Scientist: The target is a tetratricopeptide repeat protein from Chitinimonas, possibly a single domain of it. The site is a mostly helical surface, with leucines and phenylalanines among small, polar and charged residues.

The target sequence is MGPWPGAAAVGEPLSSDTIRLLTEIGFAAAGRGLMAEAETIFSGLALLRPEAAFPYIGLAITRLNAGQPDEAVRVLERDGLSRCPGNIEIRVFLGLALRLARRGSESDKILLAVLAEAADHDAARLARALLGSP

The starting binder is a nanobody: QVQLQESGGGLVQAGGSLRLSCAGSGRTFSILVMAWFRQAPGKEREFVSSITWQSGHTVYRDSVKGRFTIARDNAANAVYLQMNSLKPEDTAVYYCAALDFLDMELYWGQGTQVTVSS

Predicted starting complex, target first:
């Protein structure tokens, strides 16, 4: 998986460095279970970069860390894939969320489609692992 | 960035119990999920159980439900797999895995052998 987010426009209040810092803070908050803070940061980032995948992935991680895998599925399907159709990383996270929601057959369908379409993508390694293959 | 070390494998008779341990080190604050996988000779690696690091939410493979229990100790950066009522078909190398959400990498331990004799 490559580094999180792309650059913001130069000369605006939110530079590419600021976007990266906010993203790092958002993921740190998510990892510590600070759900309201993580949600605020990633919702803001989704407004700033609505066609980037990382804000929707961040919102999903926040829900997963809070033990809410069905909410993570909803965010990834309804917001993430709507804004980033076909995005491989979002689909792999959706597969993960579905497994954590005990919806394994739905997860398998999505993860197998990722492998068929994008076997060489960095995220394909995780898709294989979730399906039980190295 | 995450390093994993399994222990607790061994030889046990059918019906017996083992407790596997997996100690994590390095960057552990961004671990999303810890999991156990297993691989029998000539077979594909398969999911056994997982636990969400922050919430403790668990998932089990159907064939181990009621017999295996995954647990975590956040202070020790460790995950455990208590395996009861072991069967010969549980014989495999058991691997600990950790999913780090910052780099989206699944990190693996070296594996520990579990052999269940009838």
């Amino acid at each position: 998986m490559g580094p999180w987010p792309g650059a913001a426009a130069v000369g605006e209040p939110l530079s590419s460095d600021t976007i990266r810092l906010l993203t790092e803070i958002g993921f740190a908050a998510a990892g510590r279970g600070l759900m309201a803070e993580a949600e605020t940061i990633f919702s803001g980032l989704a407004l700033l970069r609505p066609e980037a995948a990382f804000p929707y992935i961040g919102l999903a991680i926040t829900r997963l860390n809070a033990g809410q895998p069905d909410e993570a599925v909803r965010v990834l399907e309804r917001d993430g894939l709507s804004r980033c159709p076909g995005n491989i990383e979002i689909r792999v996270f959706l597969g993960l969320a579905l497994r954590l929601a005990r919806r394994g057959s739905e997860s398998d369908k999505i993860l197998l489609a990722v492998l068929a379409e994008a076997a060489d993508h960095d995220a394909a390694r995780l898709a294989r692992a979730l399906l039980g293959s190295p | 960035q995450v390093q994993l070390q399994e222990s607790g494998g061994g030889l046990v008779q059918a019906g017996g119990s083992l407790r596997l341990s997996c100690a994590g080190s390095g960057r552990t604050f961004s671990i999303l999920v810890m999991a156990w996988f297993r691989q029998a000779p000539g077979k594909e690696r398969e999911f056994v159980s997982s636990i969400t690091w922050q919430s403790g939410h668990t998932v089990y493979r159907d064939s181990v439900k009621g017999r295996f229990t995954i647990a975590r100790d956040n202070a020790a950066n460790a995950v455990y797999l208590q395996m009861n009522s072991l069967k010969p078909e549980d014989t495999a190398v058991y691997y600990c895995a950790a999913l780090d959400f910052l780099d989206m990498e699944l990190y693996w331990g070296q594996g520990t052998q579990v052999t269940v004799s009838s």

Colleague: Every structure and binding outcome here is a computed prediction, with no assay behind it. Numbering runs sequentially along each chain, without an antibody scheme.

Scientist: Binder Phe101, in CDR3, rests against target Phe27, Gly31 and Ile61. Where does the F101W variant stand relative to the start?

Colleague: Behind it in predicted binding, so the start remains the working design. No reliable pose emerges, but tryptophan's larger ring may not fit that space.

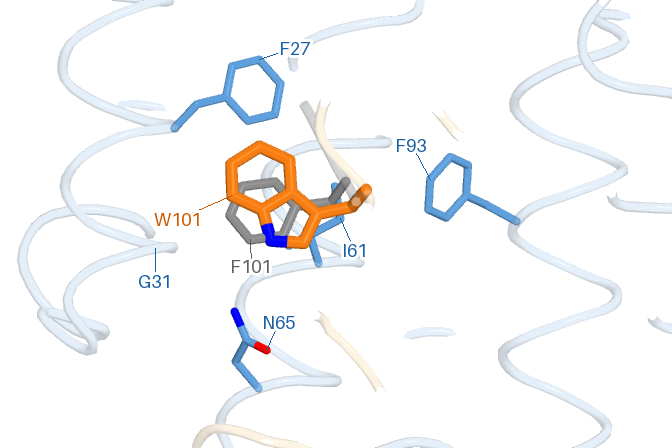
F101W is shown with the old side chain gray, the new one orange, and target residues including Phe27, Gly31 and Ile61 blue. The close-ups each come from a single predicted structure, whose polar contacts are dashed; the text goes by what most predictions agree on, which may be fewer bonds.

Scientist: Binder Phe29 in CDR1 grazes target Ala28 and Gly31, while His57 in CDR2 lies against target Pro69. Would F29S+H57N be a step backward?

Colleague: No, a predicted step forward, and it becomes the working design. Ser29 just brushes Gly31, and Asn57 hydrogen-bonds to the backbone of target Leu100. That bond may help, though the two substitutions can't be credited separately.

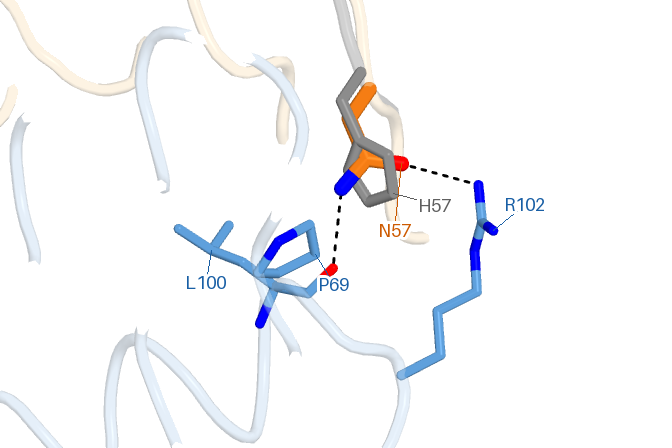
H57N is shown beside target Pro69, Leu100 and Arg102.

Scientist: Binder Leu32 in CDR1 contacts target Leu64, and Met104 in CDR3 contacts target Phe93. Does L32F+M104G improve binding?

Colleague: No, predicted binding is far worse, with no dependable pose. Phenylalanine could crowd the interface, while glycine removes a packing side chain and may loosen the loop. Either could be responsible.

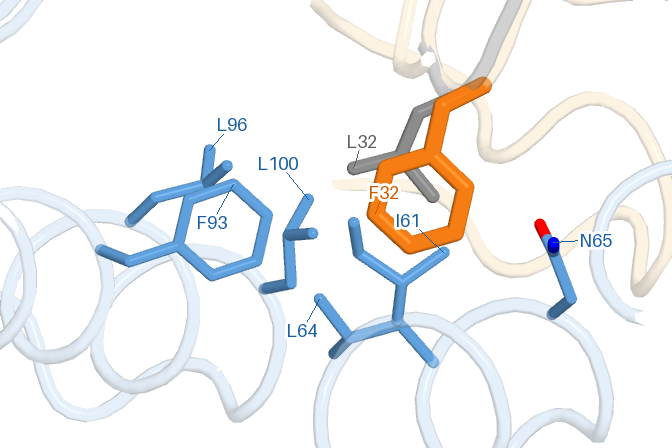
L32F is laid onto the earlier design's pose near target Ile61, Leu64 and Leu96.

Scientist: Binder Ser55 in CDR2 only skims target Leu64 through Gly67. What happens to binding with S55T?

Colleague: It's predicted to get much weaker. Thr55 sits more closely against target Ala66 and Gly67, so the contacts don't explain the loss. Perhaps its extra methyl group strains the loop.

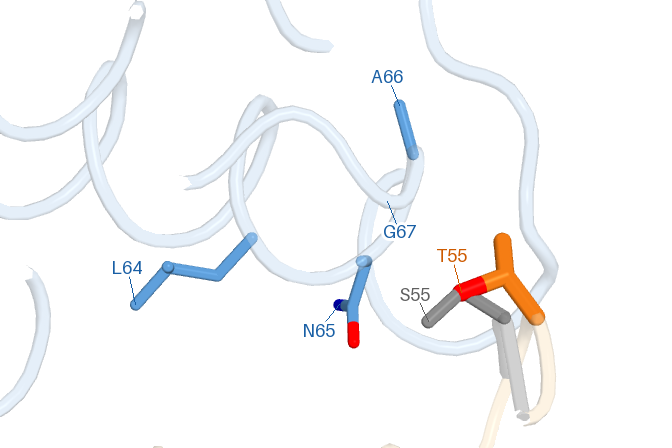
S55T is shown with target Leu64, Asn65, Ala66 and Gly67.

Scientist: Binder Gln54 in CDR2 hydrogen-bonds to the backbone of target Gly31 and touches Asn65. Leu102 in CDR3 meets target Phe27. Is Q54N+L102F expected to increase affinity?

Colleague: No, a decrease is expected. Asn54 still touches Asn65 but loses the hydrogen bond, and Phe102 stays against Phe27. Asparagine, one carbon shorter, may not reach the backbone, though the new ring could also contribute to the loss.

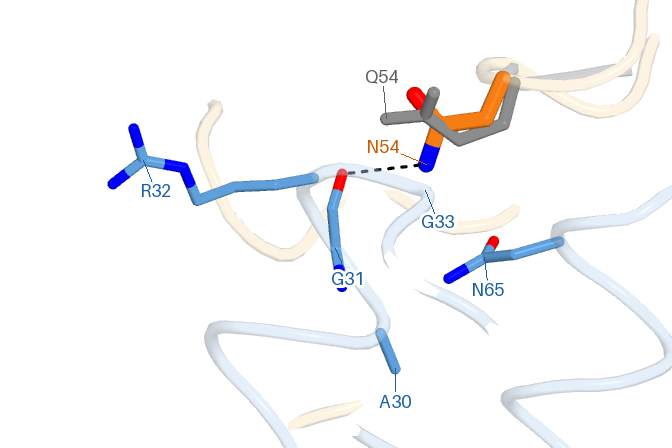
Q54N is shown near target Gly31, Arg32 and Asn65.

Scientist: Binder Ser29 brushes target Gly31, and Asn57 bonds to target Leu100's backbone. Does S29F+N57F improve binding, or is it a liability?

Colleague: It's a large predicted liability, and no pose is convincing. Phe29 merely restores the starting residue, so I suspect Phe57, whose bulky side chain cannot make that hydrogen bond. This pair doesn't isolate it, though.

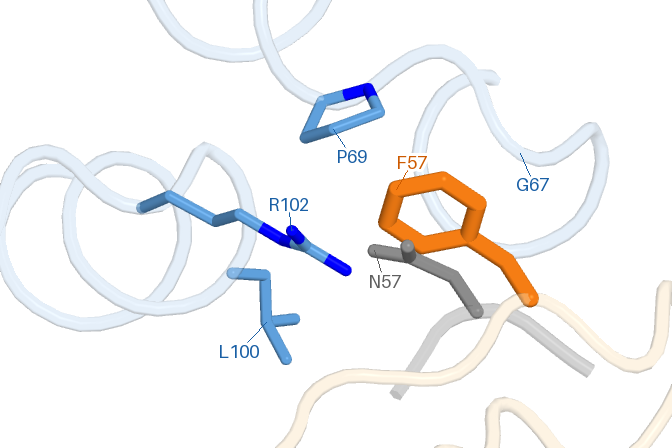
N57F is shown among target Gly67, Pro69, Leu100 and Arg102.

Scientist: Binder Gln54 has its contacts with target Gly31 and Asn65, while Leu106 in CDR3 now only grazes target Ala129. Where does Q54R+L106F stand against the working design?

Colleague: Ahead in predicted binding, and both substitutions carry forward. Arg54 hydrogen-bonds to the backbones of target Gly31 and Arg32, and lies against Arg32, Gly33 and Asn65. Phe106 covers target Leu126, Ala129 and Leu130, and binder Phe101 gains contact with target Ala30. Arginine's reach and several donors plausibly suit exposed backbone carbonyls, while the ring covers more hydrophobic surface. Either or both may help.

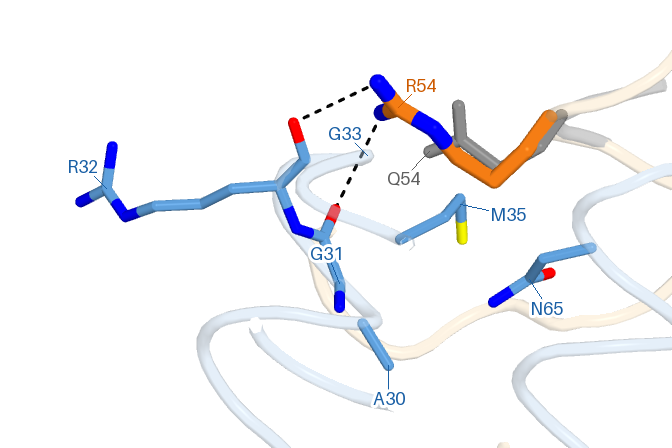
Q54R is shown with target Gly31, Arg32, Gly33 and Asn65.

Scientist: With binder Ser29 skimming target Gly31, and Phe106 on that hydrophobic patch, would S29R+F106R be a step backward?

Colleague: Yes, modelled binding worsens sharply, leaving no trustworthy pose. A charge on the leucine-rich patch is a likely cost, but Arg29 could share the blame.

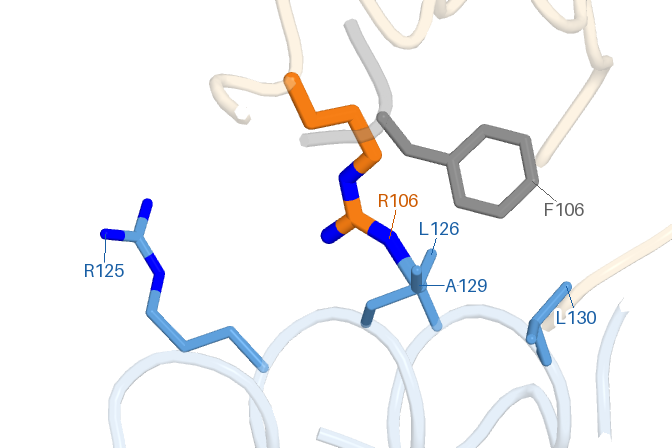
F106R is shown beside target Arg125, Leu126, Ala129 and Leu130.

Scientist: Binder Thr52 in CDR2 lightly touches target Leu64, Asn65 and Leu100, and Asn57 now just grazes target Pro69 and Leu100. Does T52H+N57S improve binding?

Colleague: No, it's predicted to make binding far worse. His52 hydrogen-bonds to target Leu64's backbone and contacts Asn65 and Gly67, while Ser57 bonds to target Arg102. Binder Leu32 gains target Asn65, and framework Phe37 and Arg45 reach target Gly132. However, binder Leu99 loses target Leu126, and Phe101 loses target Phe27 and Ala30. The gains may not repay that lost CDR3 packing.

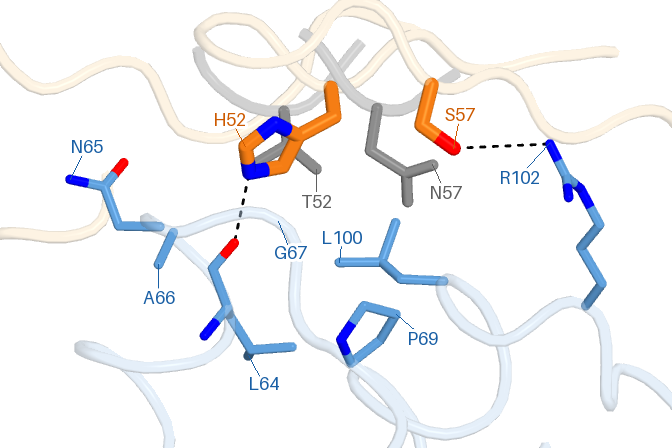
T52H+N57S is shown with target Leu64, Asn65, Gly67 and Arg102.

Scientist: In CDR3, Leu99 rests on target Leu96 and Leu126, and Phe101 on target Phe27, Ala30, Gly31 and Ile61. Is L99H+F101L expected to raise affinity?

Colleague: No, a large drop is expected, and the pose is uncertain. Histidine brings polarity between two leucines, and leucine offers less surface than phenylalanine, so both could undermine hydrophobic packing.

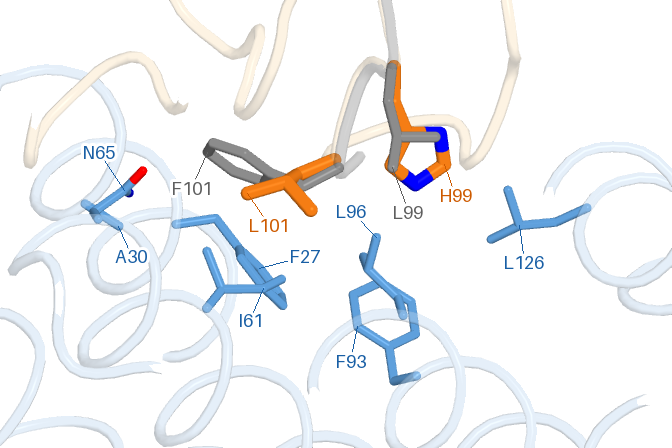
L99H+F101L is laid onto the earlier design's pose near target Phe27, Ile61, Leu96 and Leu126.

Scientist: Binder Leu32 leans on target Leu64. Does L32V help binding, or is it a liability?

Colleague: It's predicted to be a severe liability. There's no reliable pose to inspect, but valine is shorter and branches nearer the backbone, so it may fail to reach Leu64.

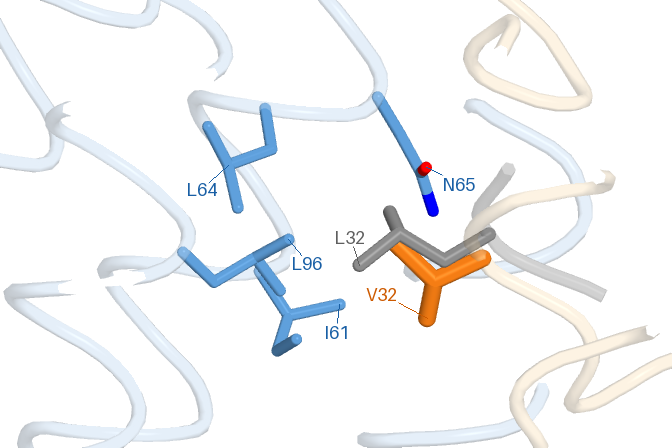
L32V is shown with target Ile61, Leu64, Asn65 and Leu96.

Scientist: Next door in CDR1, Val33 contacts target Leu100. Where does V33R stand relative to the working design?

Colleague: Far behind in computed binding, without a credible pose. A long, charged side chain probably fits poorly where a small hydrophobic one meets leucine.

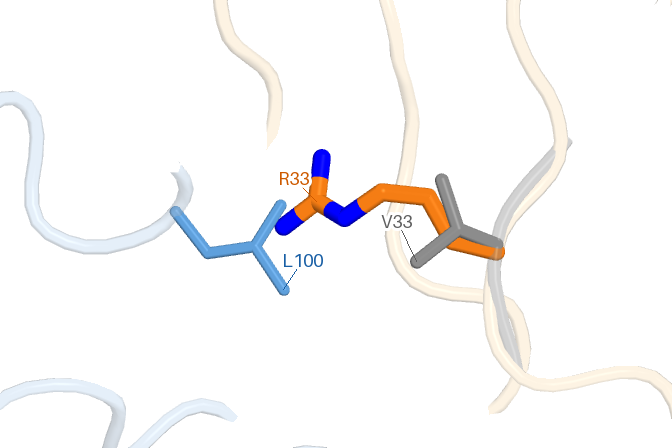
V33R is laid onto the earlier design's pose beside target Leu100.

Scientist: Back to binder Thr52 and its light contacts with target Leu64, Asn65 and Leu100. Would T52H alone be a step backward?

Colleague: Yes, predicted binding worsens. His52 bonds to the backbones of Leu64 and Asn65, and contacts appear elsewhere, but CDR3 again loses target Leu126, Phe27 and Ala30. Histidine thus seems sufficient to disturb that packing. The loss is milder than with T52H+N57S, suggesting that Ser57 adds a cost in that pair.

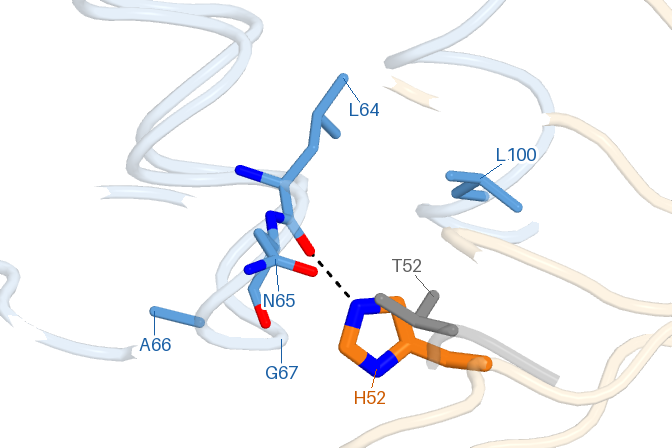
T52H is shown near target Leu64, Asn65, Gly67 and Leu100.

Scientist: Does L32Q, at the binder's contact with target Leu64, improve binding?

Colleague: No, predicted binding is much worse, and the binder has no convincing placement. Glutamine probably puts a polar amide against a nonpolar surface. Together with L32V, this suggests that both leucine's shape and its hydrophobicity matter.

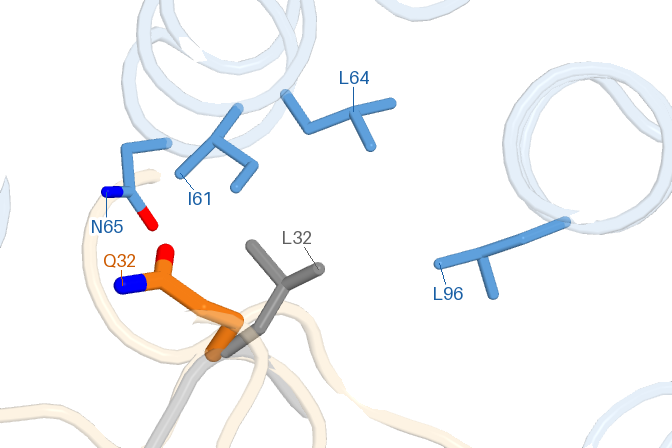
L32Q is laid onto the earlier design's pose near target Ile61, Leu64 and Asn65.

Scientist: Binder Ser29 brushes target Gly31, and Glu105 in CDR3 forms a salt bridge with target Arg125. What happens if we go with S29F+E105D?

Colleague: Predicted binding is roughly unchanged, so the working design keeps Ser29 and Glu105. Phe29 meets target Ala28 and Arg32, Asp105 retains the salt bridge, and binder Met104 gains target Glu89. Meanwhile, binder Val59, Phe101 and Phe106 lose target Leu100, Ala30 and Leu130, respectively. The gains and losses may cancel.

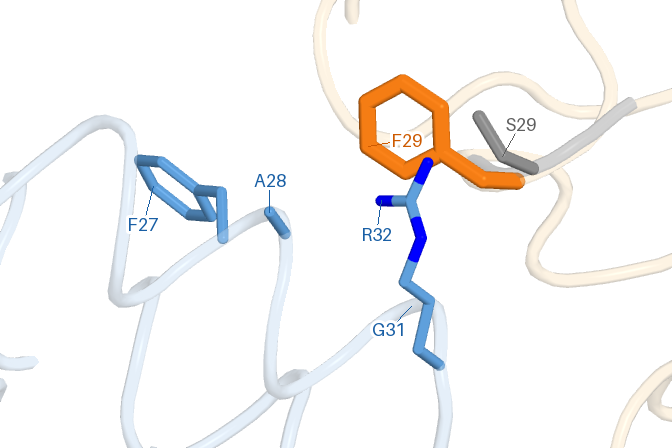
S29F is shown with target Phe27, Ala28, Gly31 and Arg32.

Scientist: Binder Asn57 grazes target Pro69 and Leu100, and Phe106 covers target Leu126, Ala129 and Leu130. Is N57I+F106I expected to increase affinity?

Colleague: No, a steep decrease is expected, with no dependable pose. Isoleucine may cover the patch less well than a ring, and at position 57 it removes a polar group. Their effects can't be separated here.

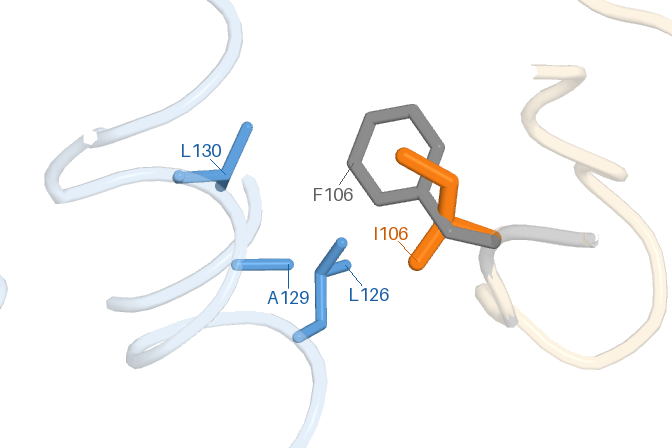
F106I is laid onto the earlier design's pose beside target Leu126, Ala129 and Leu130.

Scientist: Binder Met104 lies against target Phe93. Does M104R improve binding, or is it a liability?

Colleague: It improves predicted binding and joins the working design. Arg104 keeps the Phe93 contact and adds packing and a salt bridge with target Glu89, while binder Leu32 gains target Asn65. Arginine's long stem probably stands in for methionine as its charged tip reaches the acid.

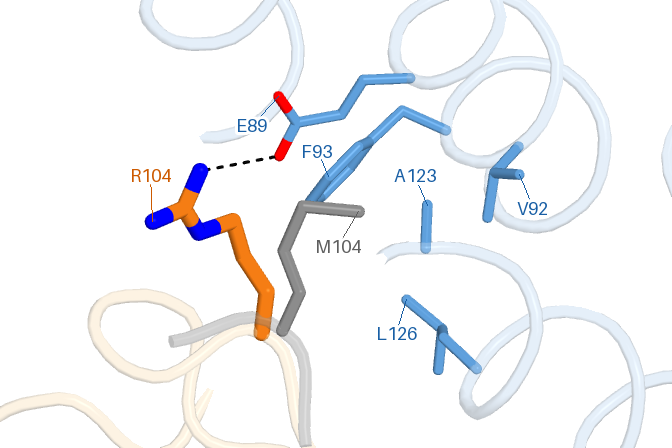
M104R is shown with target Glu89, Val92 and Phe93.

Scientist: Which design comes out best overall?

Colleague: The one carrying F29S+Q54R+H57N+M104R+L106F. It's predicted to bind far better than the start, and its interface is modelled with confidence.

Its sequence is QVQLQESGGGLVQAGGSLRLSCAGSGRTSSILVMAWFRQAPGKEREFVSSITWRSGNTVYRDSVKGRFTIARDNAANAVYLQMNSLKPEDTAVYYCAALDFLDREFYWGQGTQVTVSS

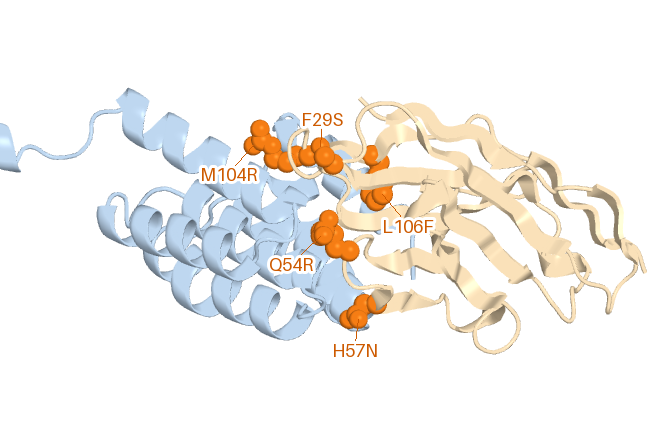
The whole final complex shows the target pale blue, the binder pale orange, and side chains that differ from the start as orange spheres.

Scientist: So what does this target want from a binder?

Colleague: The predictions favor closely fitted hydrophobic side chains: binder Leu32 on target Leu64, Val33 on target Leu100, Leu99 on target Leu96 and Leu126, and Phe101 and Leu102 on target Phe27. Binder Phe106 appears to extend that surface toward target Leu130, although its gain comes paired with Arg54.

Around these, they favor polar groups that reach a partner: binder Arg54 at target Gly31's backbone, Arg104 at target Glu89, and an acid at position 105 facing target Arg125. Binder Thr58 adds a backbone hydrogen bond to target Arg102. Asparagine seems suitable at binder position 57, though it never changes alone, and position 29 appears to accept serine or phenylalanine.

They disfavor shortening Leu32 or making it polar, putting arginine at position 33, and enlarging Phe101, Ser55 or Thr52. In these models, extra hydrogen bonds look like a poor trade when they cost CDR3 its hydrophobic packing.